The target is a LytR/AlgR family response regulator transcription factor from Pedobacter, or possibly one domain of it. The binding site lies toward its C-terminal end and spans two helices, a strand and the adjoining loops.

Target sequence: MKQLLDKNSKNKKAYNCVVIDDEPHVLFQISDYVSAVRKLKLVASFLKPVDGINFINSTNTRIDFLFLDISMQVLNGIETASLLRDKVQFLIFITAYEKYAIEAFHADCDAFVLKPISFEKLLNTVNLLLKKHHRLK

Starting minibinder, 92 residues: MSEERKMSPKALYKFVIFLLENRMPEPAEKLEQKIAKKGMDPEEAAEYILEKGGEELMKIYEEIYEAYKSGDEEKVDEKLEELFEKMMEILS

Predicted structure:
Amino acid sequence: MKQLLDKNSKNKKAYNCVVIDDEPHVLFQISDYVSAVRKLKLVASFLKPVDGINFINSTNTRIDFLFLDISMQVLNGIETASLLRDKVQFLIFITAYEKYAIEAFHADCDAFVLKPISFEKLLNTVNLLLKKHHRLK
Amino acid sequence: MSEERKMSPKALYKFVIFLLENRMPEPAEKLEQKIAKKGMDPEEAAEYILEKGGEELMKIYEEIYEAYKSGDEEKVDEKLEELFEKMMEILS
Repeated sequence: MKQLLDKNSKNKKAYNCVVIDDEPHVLFQISDYVSAVRKLKLVASFLKPVDGINFINSTNTRIDFLFLDISMQVLNGIETASLLRDKVQFLIFITAYEKYAIEAFHADCDAFVLKPISFEKLLNTVNLLLKKHHRLK
Repeated sequence: MSEERKMSPKALYKFVIFLLENRMPEPAEKLEQKIAKKGMDPEEAAEYILEKGGEELMKIYEEIYEAYKSGDEEKVDEKLEELFEKMMEILS
């Protein structure tokens, strides 16, 4: 019997995720969805954009997915994205307001998703972006 | 410092597809099915469709973008239908 086939797969790296949203219920919901996907790892979540920016700028960990709300009070998600674009592989905006779509795509986001977001929508968005395969190579 | 950045053709594609999905979901589903049948991911589809549609398609993208910015909802819908028909022709 071939018993060597199953070693080391359990410790493979996952895609590192950060969530930033100033609404606690939404932050928890998106964080919960991320944690439910085996290939994703929730590295951190932040209510305040400044805390998310500081973390991403100081970490040596590659951030694969940033889930970012646009309509935050102190520093909106477009401004946050402009500070972090080169630090994350995939930038996903999640927002209640369609009117930000032009600004979001100007910010070179990889996806723009309207709230409410479902688990299935989040999973499909992630899977589609992973099919693009090699943005950072 | 520049005050305005132009949307790239790829960014415009993502924007018009987003609008199509939210405003005309049945056409958007048909378009997605055609793209999937050709085995293209979204980036490949954007490049293929623009290459085949050329300047005519790019003008439609820009008309949708300008109509949207001005709040002309009837023009947006009209141009989204025109966009859908053109993309389906390109993908046939």

All structures and binding outcomes described here are computational estimates, and none has been measured.

In the starting design, binder residues Met7, Lys14, Phe15 and Phe18 gather around target Phe105. The binder's Tyr65 and Tyr68 rest against target Ile102, while its Arg23 and Tyr68 make polar contacts with target Glu98. Each candidate is built from and compared with the working design, meaning the best one so far.

Candidate 1 combines K6E and P27K. Binder Lys6, in the N-terminal loop, grazes target His106, and Pro27 in helix 2 has no consistent partner. The pair underperforms in silico and is dropped. No reliable pose emerges, so the contacts cannot show which edit is responsible.

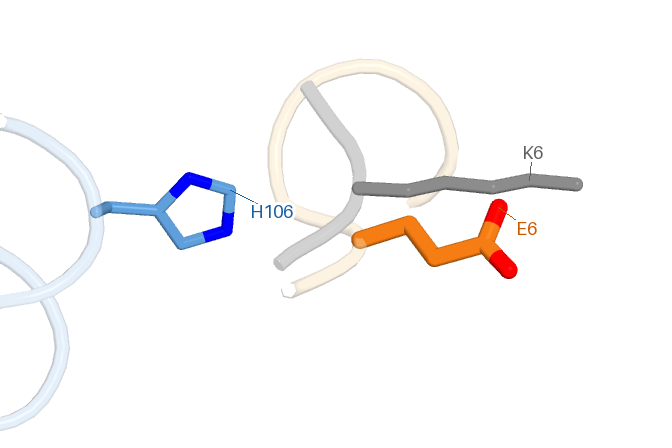
K6E near target His106, with the old side chain in gray, the new one in orange and target residues in blue. Only one of the repeated predictions is pictured each time, with dashes for its possible hydrogen bonds; the text goes by what most predictions agree on, which may be fewer bonds.

Candidate 2 makes F15K in helix 1, where the phenylalanine lies against target Ala101, Ile102 and Phe105. Predicted binding is weaker, and Phe15 stays. The variant cannot be placed with confidence, plausibly because a charged lysine suits this nonpolar patch poorly.

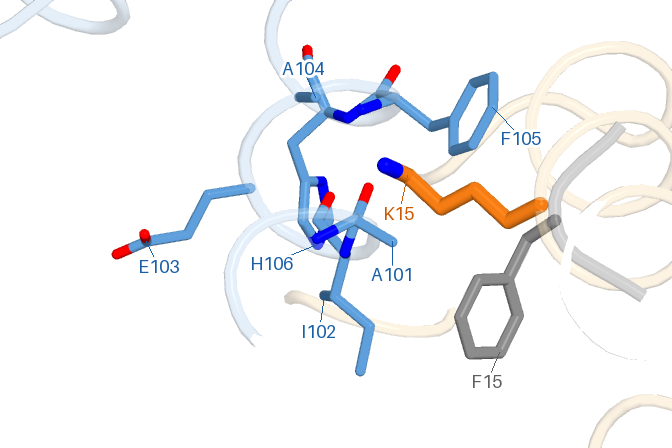
F15K laid onto the earlier design's pose, beside target Ala101, Ile102 and Phe105.

Candidate 3 introduces F18W, one turn further along helix 1. Phe18 touches target Glu98, Ala101, Phe105, Phe112 and Leu114. This candidate is predicted to bind far more tightly and becomes the working design. Trp18 still covers target Ala101, Phe105 and Phe112, and adds a hydrogen bond to the Phe112 backbone. The indole offers both a broad aromatic face and an NH donor that phenylalanine lacks, which probably explains the gain. The pose also shifts: binder Glu21 and Glu32 form salt bridges with target Lys132 and Arg135, respectively, and binder Ala36 meets that arginine. In exchange, binder Phe15 leaves target Ala101, and binder Arg23 loses its bridge to target Glu98.

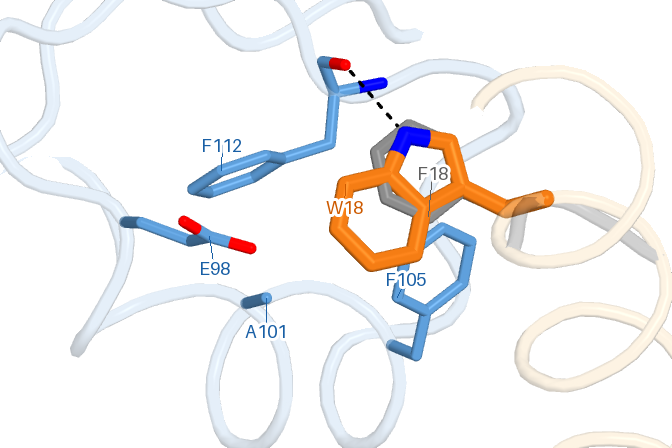
F18W with target Glu98, Ala101, Phe105 and Phe112, the old binder laid onto the new pose.

In candidate 4, A36E replaces the helix 2 alanine that sits against target Arg135. It comes out behind in the prediction and is set aside. Glu36 forms a salt bridge with target Lys131, but the one between binder Glu32 and target Arg135 disappears. In this setting, the new ion pair apparently does not repay the lost contacts.

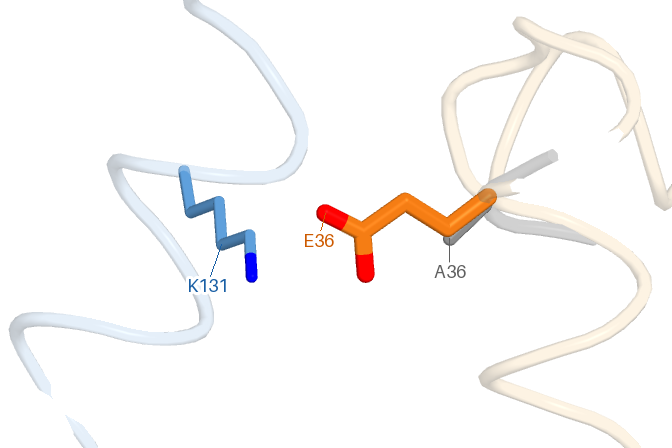
A36E and target Lys131, with the old binder laid onto the new pose.

Candidate 5 carries K10N, at a helix 1 position with no lasting target contact. The edit is predicted to be harmful, so Lys10 is kept. Asn10 finds no partner either, yet binder Glu21, Glu32 and Ala36 lose their contacts around target Lys132 and Arg135. Nothing local explains this, although the lysine's charge may help orient the binder from a distance.

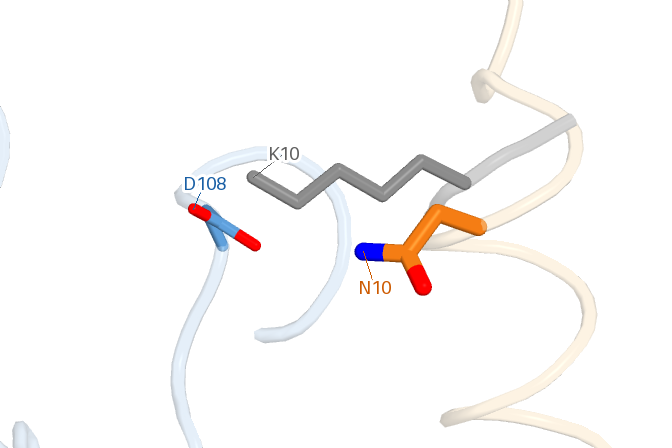
K10N shown with target Asp108.

Candidate 6 groups K10R, E32L, D41N and E43L. Binder Lys10 has no regular partner, while Glu32 touches target Lys132 and bridges to Arg135. The binder's loop residue Asp41 lies against target Leu136, and Glu43 in helix 3 brushes target His133. The combination is predicted to bind more weakly and is discarded. Arg10 gains a salt bridge with target Asp108 and Asn41 preserves its contact, but Leu32 only skims target Leu128 and Lys132, and Leu43 sits free. Losing the Glu32 bridge may outweigh the gain, though the edits cannot be separated.

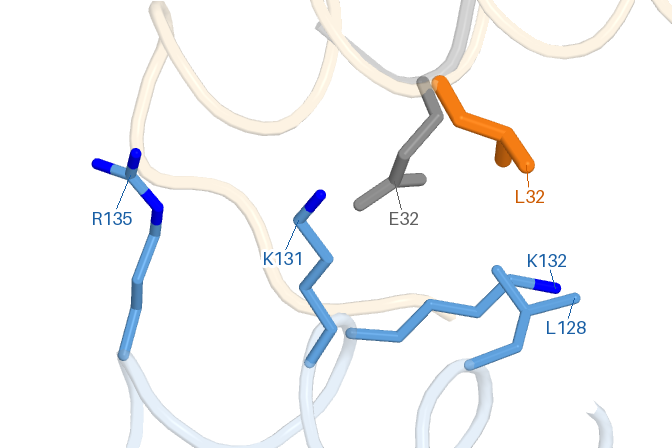
E32L among target Leu128, Lys131, Lys132 and Arg135.

Candidate 7 groups M7F, A11N, A36E and Y65L. In the binder's N-terminal loop, Met7 contacts target Phe105 and His106, while Ala11 in helix 1 just reaches that phenylalanine. Ala36 lies against target Arg135, and Tyr65 in helix 4 against target Ile102. The candidate far outperforms the working design in silico, and all four edits carry forward.

Phe7 spans target Ile102, Phe105 and His106. Asn11 hydrogen-bonds to the backbone of target Phe105 and fits against both it and Asp108. Leu65 keeps the contact with target Ile102, Glu36 lightly touches target Lys131, and binder Glu32 again loses its bridge to target Arg135. Wider aromatic coverage and the new hydrogen bond are plausible contributors, but no single edit can take the credit. A36E, unfavorable alone, may simply be carried by the others.

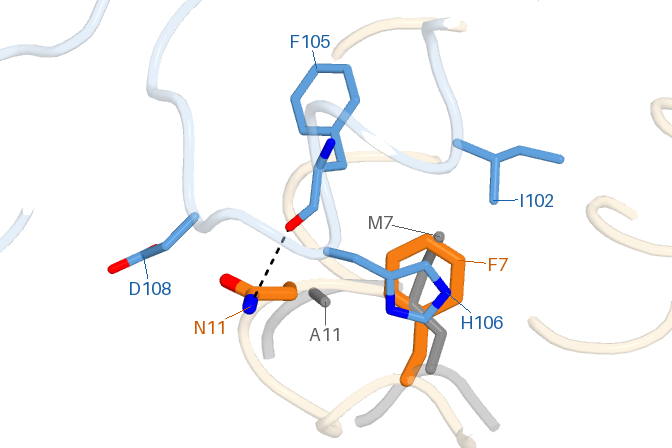
M7F and A11N beside target Ile102, Phe105, His106 and Asp108.

Candidate 8 pairs N11L with L65F. Asn11 bonds to the backbone of target Phe105 and touches Asp108, and Leu65 rests on target Ile102. Predicted binding is much weaker, and neither edit is kept. The complex has no dependable pose. Leucine cannot supply the amide's hydrogen bond, which is a likely cost, but an effect of Phe65 cannot be excluded.

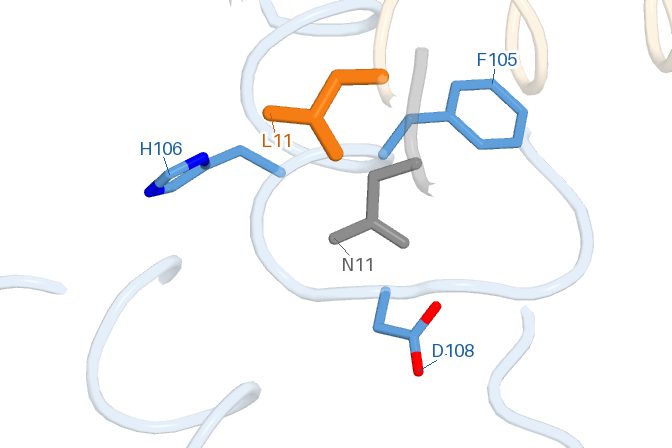
N11L with target Phe105, His106 and Asp108.

Candidate 9 combines F7L and W18F. Phe7 covers target Ile102, Phe105 and His106, while Trp18 contacts target Ala101, Phe105 and Phe112 and bonds to the Phe112 backbone. The pair comes out far behind in the prediction. Leu7 no longer reaches target Ile102, and Phe18 recovers its original contacts without the hydrogen bond. The starting contacts of binder Phe15 with target Ala101 and binder Arg23 with target Glu98 return, and Asn11 gains a hydrogen bond to target Asp108. However, the working design's salt bridges from Lys10 to target Asp108, and from Lys14 to target Asp108 and Asp110, are lost. Given candidate 3, removing the tryptophan probably accounts for part of the decline.

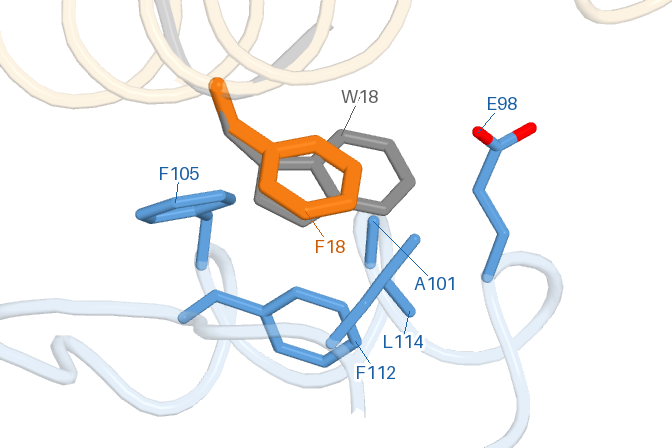
W18F with target Glu98, Ala101, Phe105, Phe112 and Leu114, the old binder laid onto the new pose.

Candidate 10 joins F7L to V16L. Phe7 again starts against target Ile102, Phe105 and His106, whereas Val16 in helix 1 makes no sustained contact. This candidate underperforms by a wide margin in silico. Leu7 retains the same neighbors here, and Leu16 stays off the target. Binder Lys10 loses its bridge to target Asp108, Lys14 its bridge to target Asp110, and Glu32 its contact with target Lys132. Leucine may support the pose less well than a flat ring, although neither candidate containing F7L isolates it.

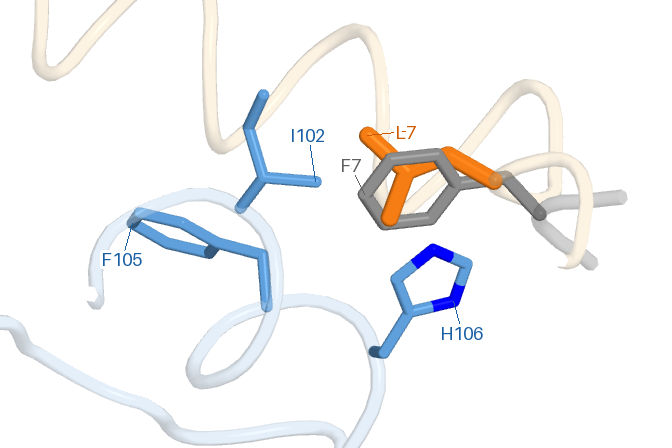
F7L beside target Ile102, Phe105 and His106.

Candidate 11 makes W18S and E44Q. Trp18 lies across target Ala101, Phe105 and Phe112, while Glu44 in helix 3 has no stable partner. The variant is predicted to bind far more weakly and is dropped. Its placement on the target is uncertain. Serine is too small to replace the indole's surface, making W18S the likelier cause.

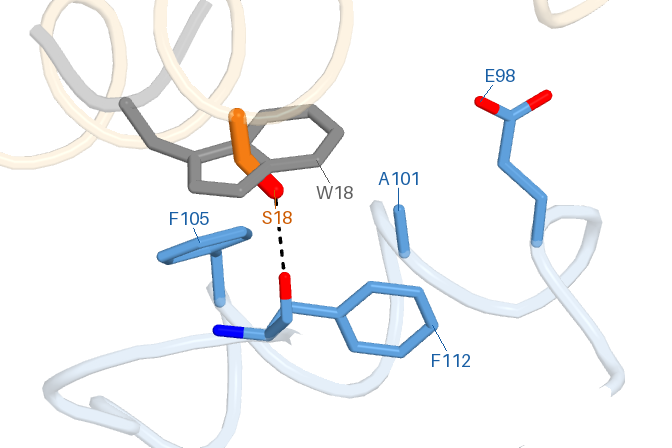
W18S with target Glu98, Ala101, Phe105 and Phe112.

Candidate 12 reverses a helix 1 charge with K14E. Lys14 lies along target Phe105, hydrogen-bonds to the backbone of target Asp108 and Cys109, and bridges to Asp108 and Asp110. The edit is predicted to be very harmful, and Lys14 remains. In a shifted pose, Glu14 still touches target Phe105 and pairs with target Lys132, which loses its contacts with binder Glu21 and Glu32. Binder Trp18 picks up target Leu114, while Asn11 stops leaning on target Phe105. The acidic loop probably repels the glutamate, which also cannot donate the lysine's hydrogen bonds.

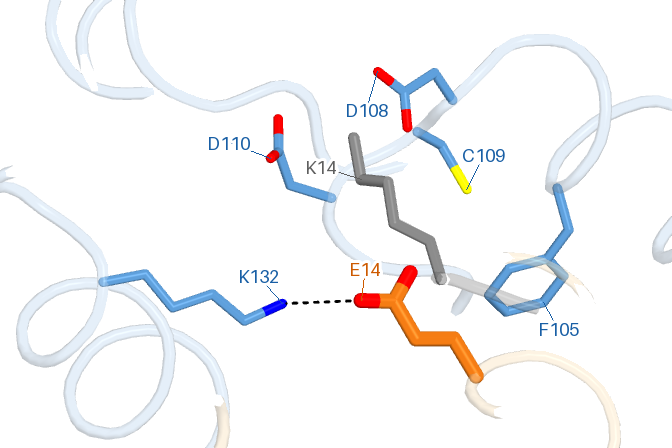
K14E among target Phe105, Asp108, Cys109, Asp110 and Lys132.

In candidate 13, K10M replaces the lysine that now pairs with target Asp108. Predicted binding is far weaker, so the working design stands. Met10 makes no lasting contact. Binder Lys14 also loses its bond to target Cys109 and its bridge to Asp110, and binder Glu21 its bridge to target Lys132. Together with K10N, this suggests that a positive charge here steadies the interface beyond its own salt bridge.

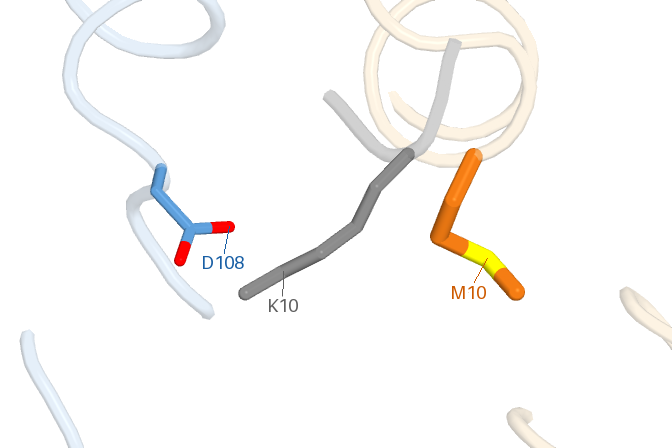
K10M shown with target Asp108.

Candidate 14 applies F7V to the ring that covers target Ile102, Phe105 and His106. It falls far behind in the prediction, and Phe7 is retained. No trustworthy pose is obtained, but a short, branched valine is unlikely to span this patch. As a lone edit, it provides the clearest evidence that Phe7 matters to the working design.

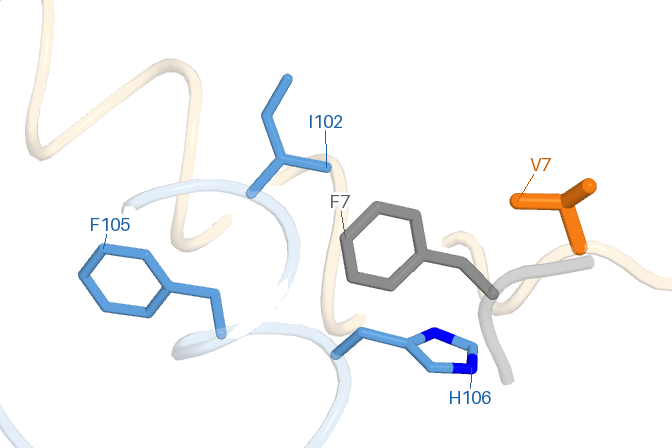
F7V beside target Ile102, Phe105 and His106.

Candidate 15 pairs D41E and P42Q, where a binder loop enters helix 3. Asp41 grazes target Lys132, and Pro42 sits against target Lys132 and His133. Together the edits are predicted to be helpful, and this becomes the working design. Glu41 now lies against target His133. Gln42 contacts target Lys132 and forms a backbone-to-backbone hydrogen bond with it, while binder Glu32 gains a contact with target Lys131. Replacing proline frees a backbone NH and loosens the local geometry, which may permit that bond, though neither edit is tested alone.

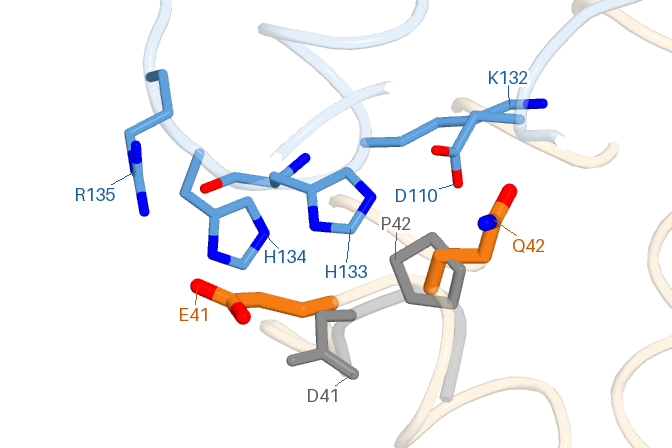
P42Q and D41E with target Asp110, Lys132, His133, His134 and Arg135.

Candidate 16 groups N11P, E32D, Q42P and K59E. Asn11 and Gln42 hydrogen-bond to the target backbone at Phe105 and Lys132, respectively. Glu32 contacts target Lys131 and Lys132, and Lys59 in helix 4 has no regular partner. The set strongly underperforms in silico and is rejected. Pro11 only brushes target Phe105 and His106, Pro42 moves to target Leu136, Asp32 bridges to target Arg135, and Glu59 stays unengaged. Binder Lys10 and Lys14 also lose part of their network with the acidic loop. Both prolines forfeit hydrogen bonds, and Pro11 may disturb helix 1, but the individual effects are unresolved.

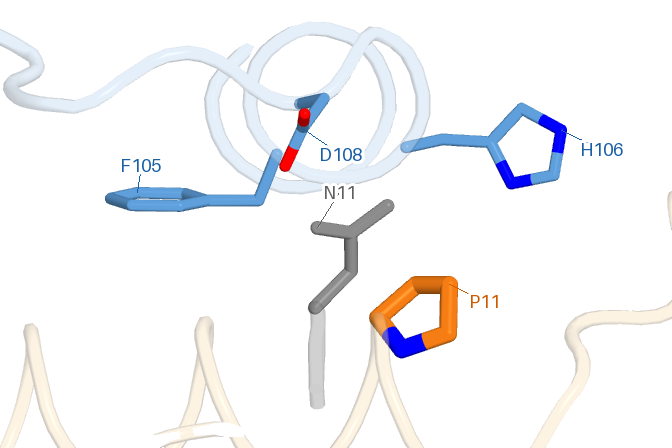
N11P with target Phe105, His106 and Asp108.

The best design overall is candidate 15, which carries M7F, A11N, F18W, A36E, D41E, P42Q and Y65L. It is predicted to bind far more tightly than the starting design, and its interface is modelled with confidence.

Final sequence: MSEERKFSPKNLYKFVIWLLENRMPEPAEKLEQKIEKKGMEQEEAAEYILEKGGEELMKIYEEILEAYKSGDEEKVDEKLEELFEKMMEILS

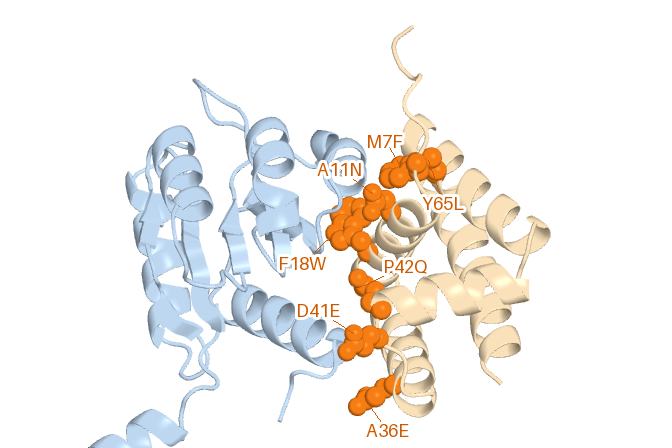
The whole final complex, with the target in pale blue, the binder in pale orange and side chains that differ from the start as orange spheres.

Against this target, the predictions favor aromatic side chains around the patch formed by its Ala101, Ile102, Phe105 and Phe112. The binder supplies Phe7, Phe15 and Trp18, the last also bonding to the target backbone, with Leu65 and Tyr68 adding cover over target Ile102. Beside the patch, they favor a hydrogen-bonding asparagine at binder position 11 and lysines at 10 and 14 facing the loop that holds target Asp108 and Asp110. Toward the target's basic C-terminal end, the favored design pairs its Glu21 and Glu36 with target Lys132 and Lys131, keeps Glu32 alongside, and has a backbone free to hydrogen-bond at position 42.

The predictions disfavor small side chains at binder positions 7 and 18, lysine at 15, and loss of positive charge at 10 or 14. Leucine or proline at 11 also looks unfavorable, though only in combined edits. A new salt bridge is not enough by itself, since several candidates gain one while losing other contacts and are predicted to bind more weakly.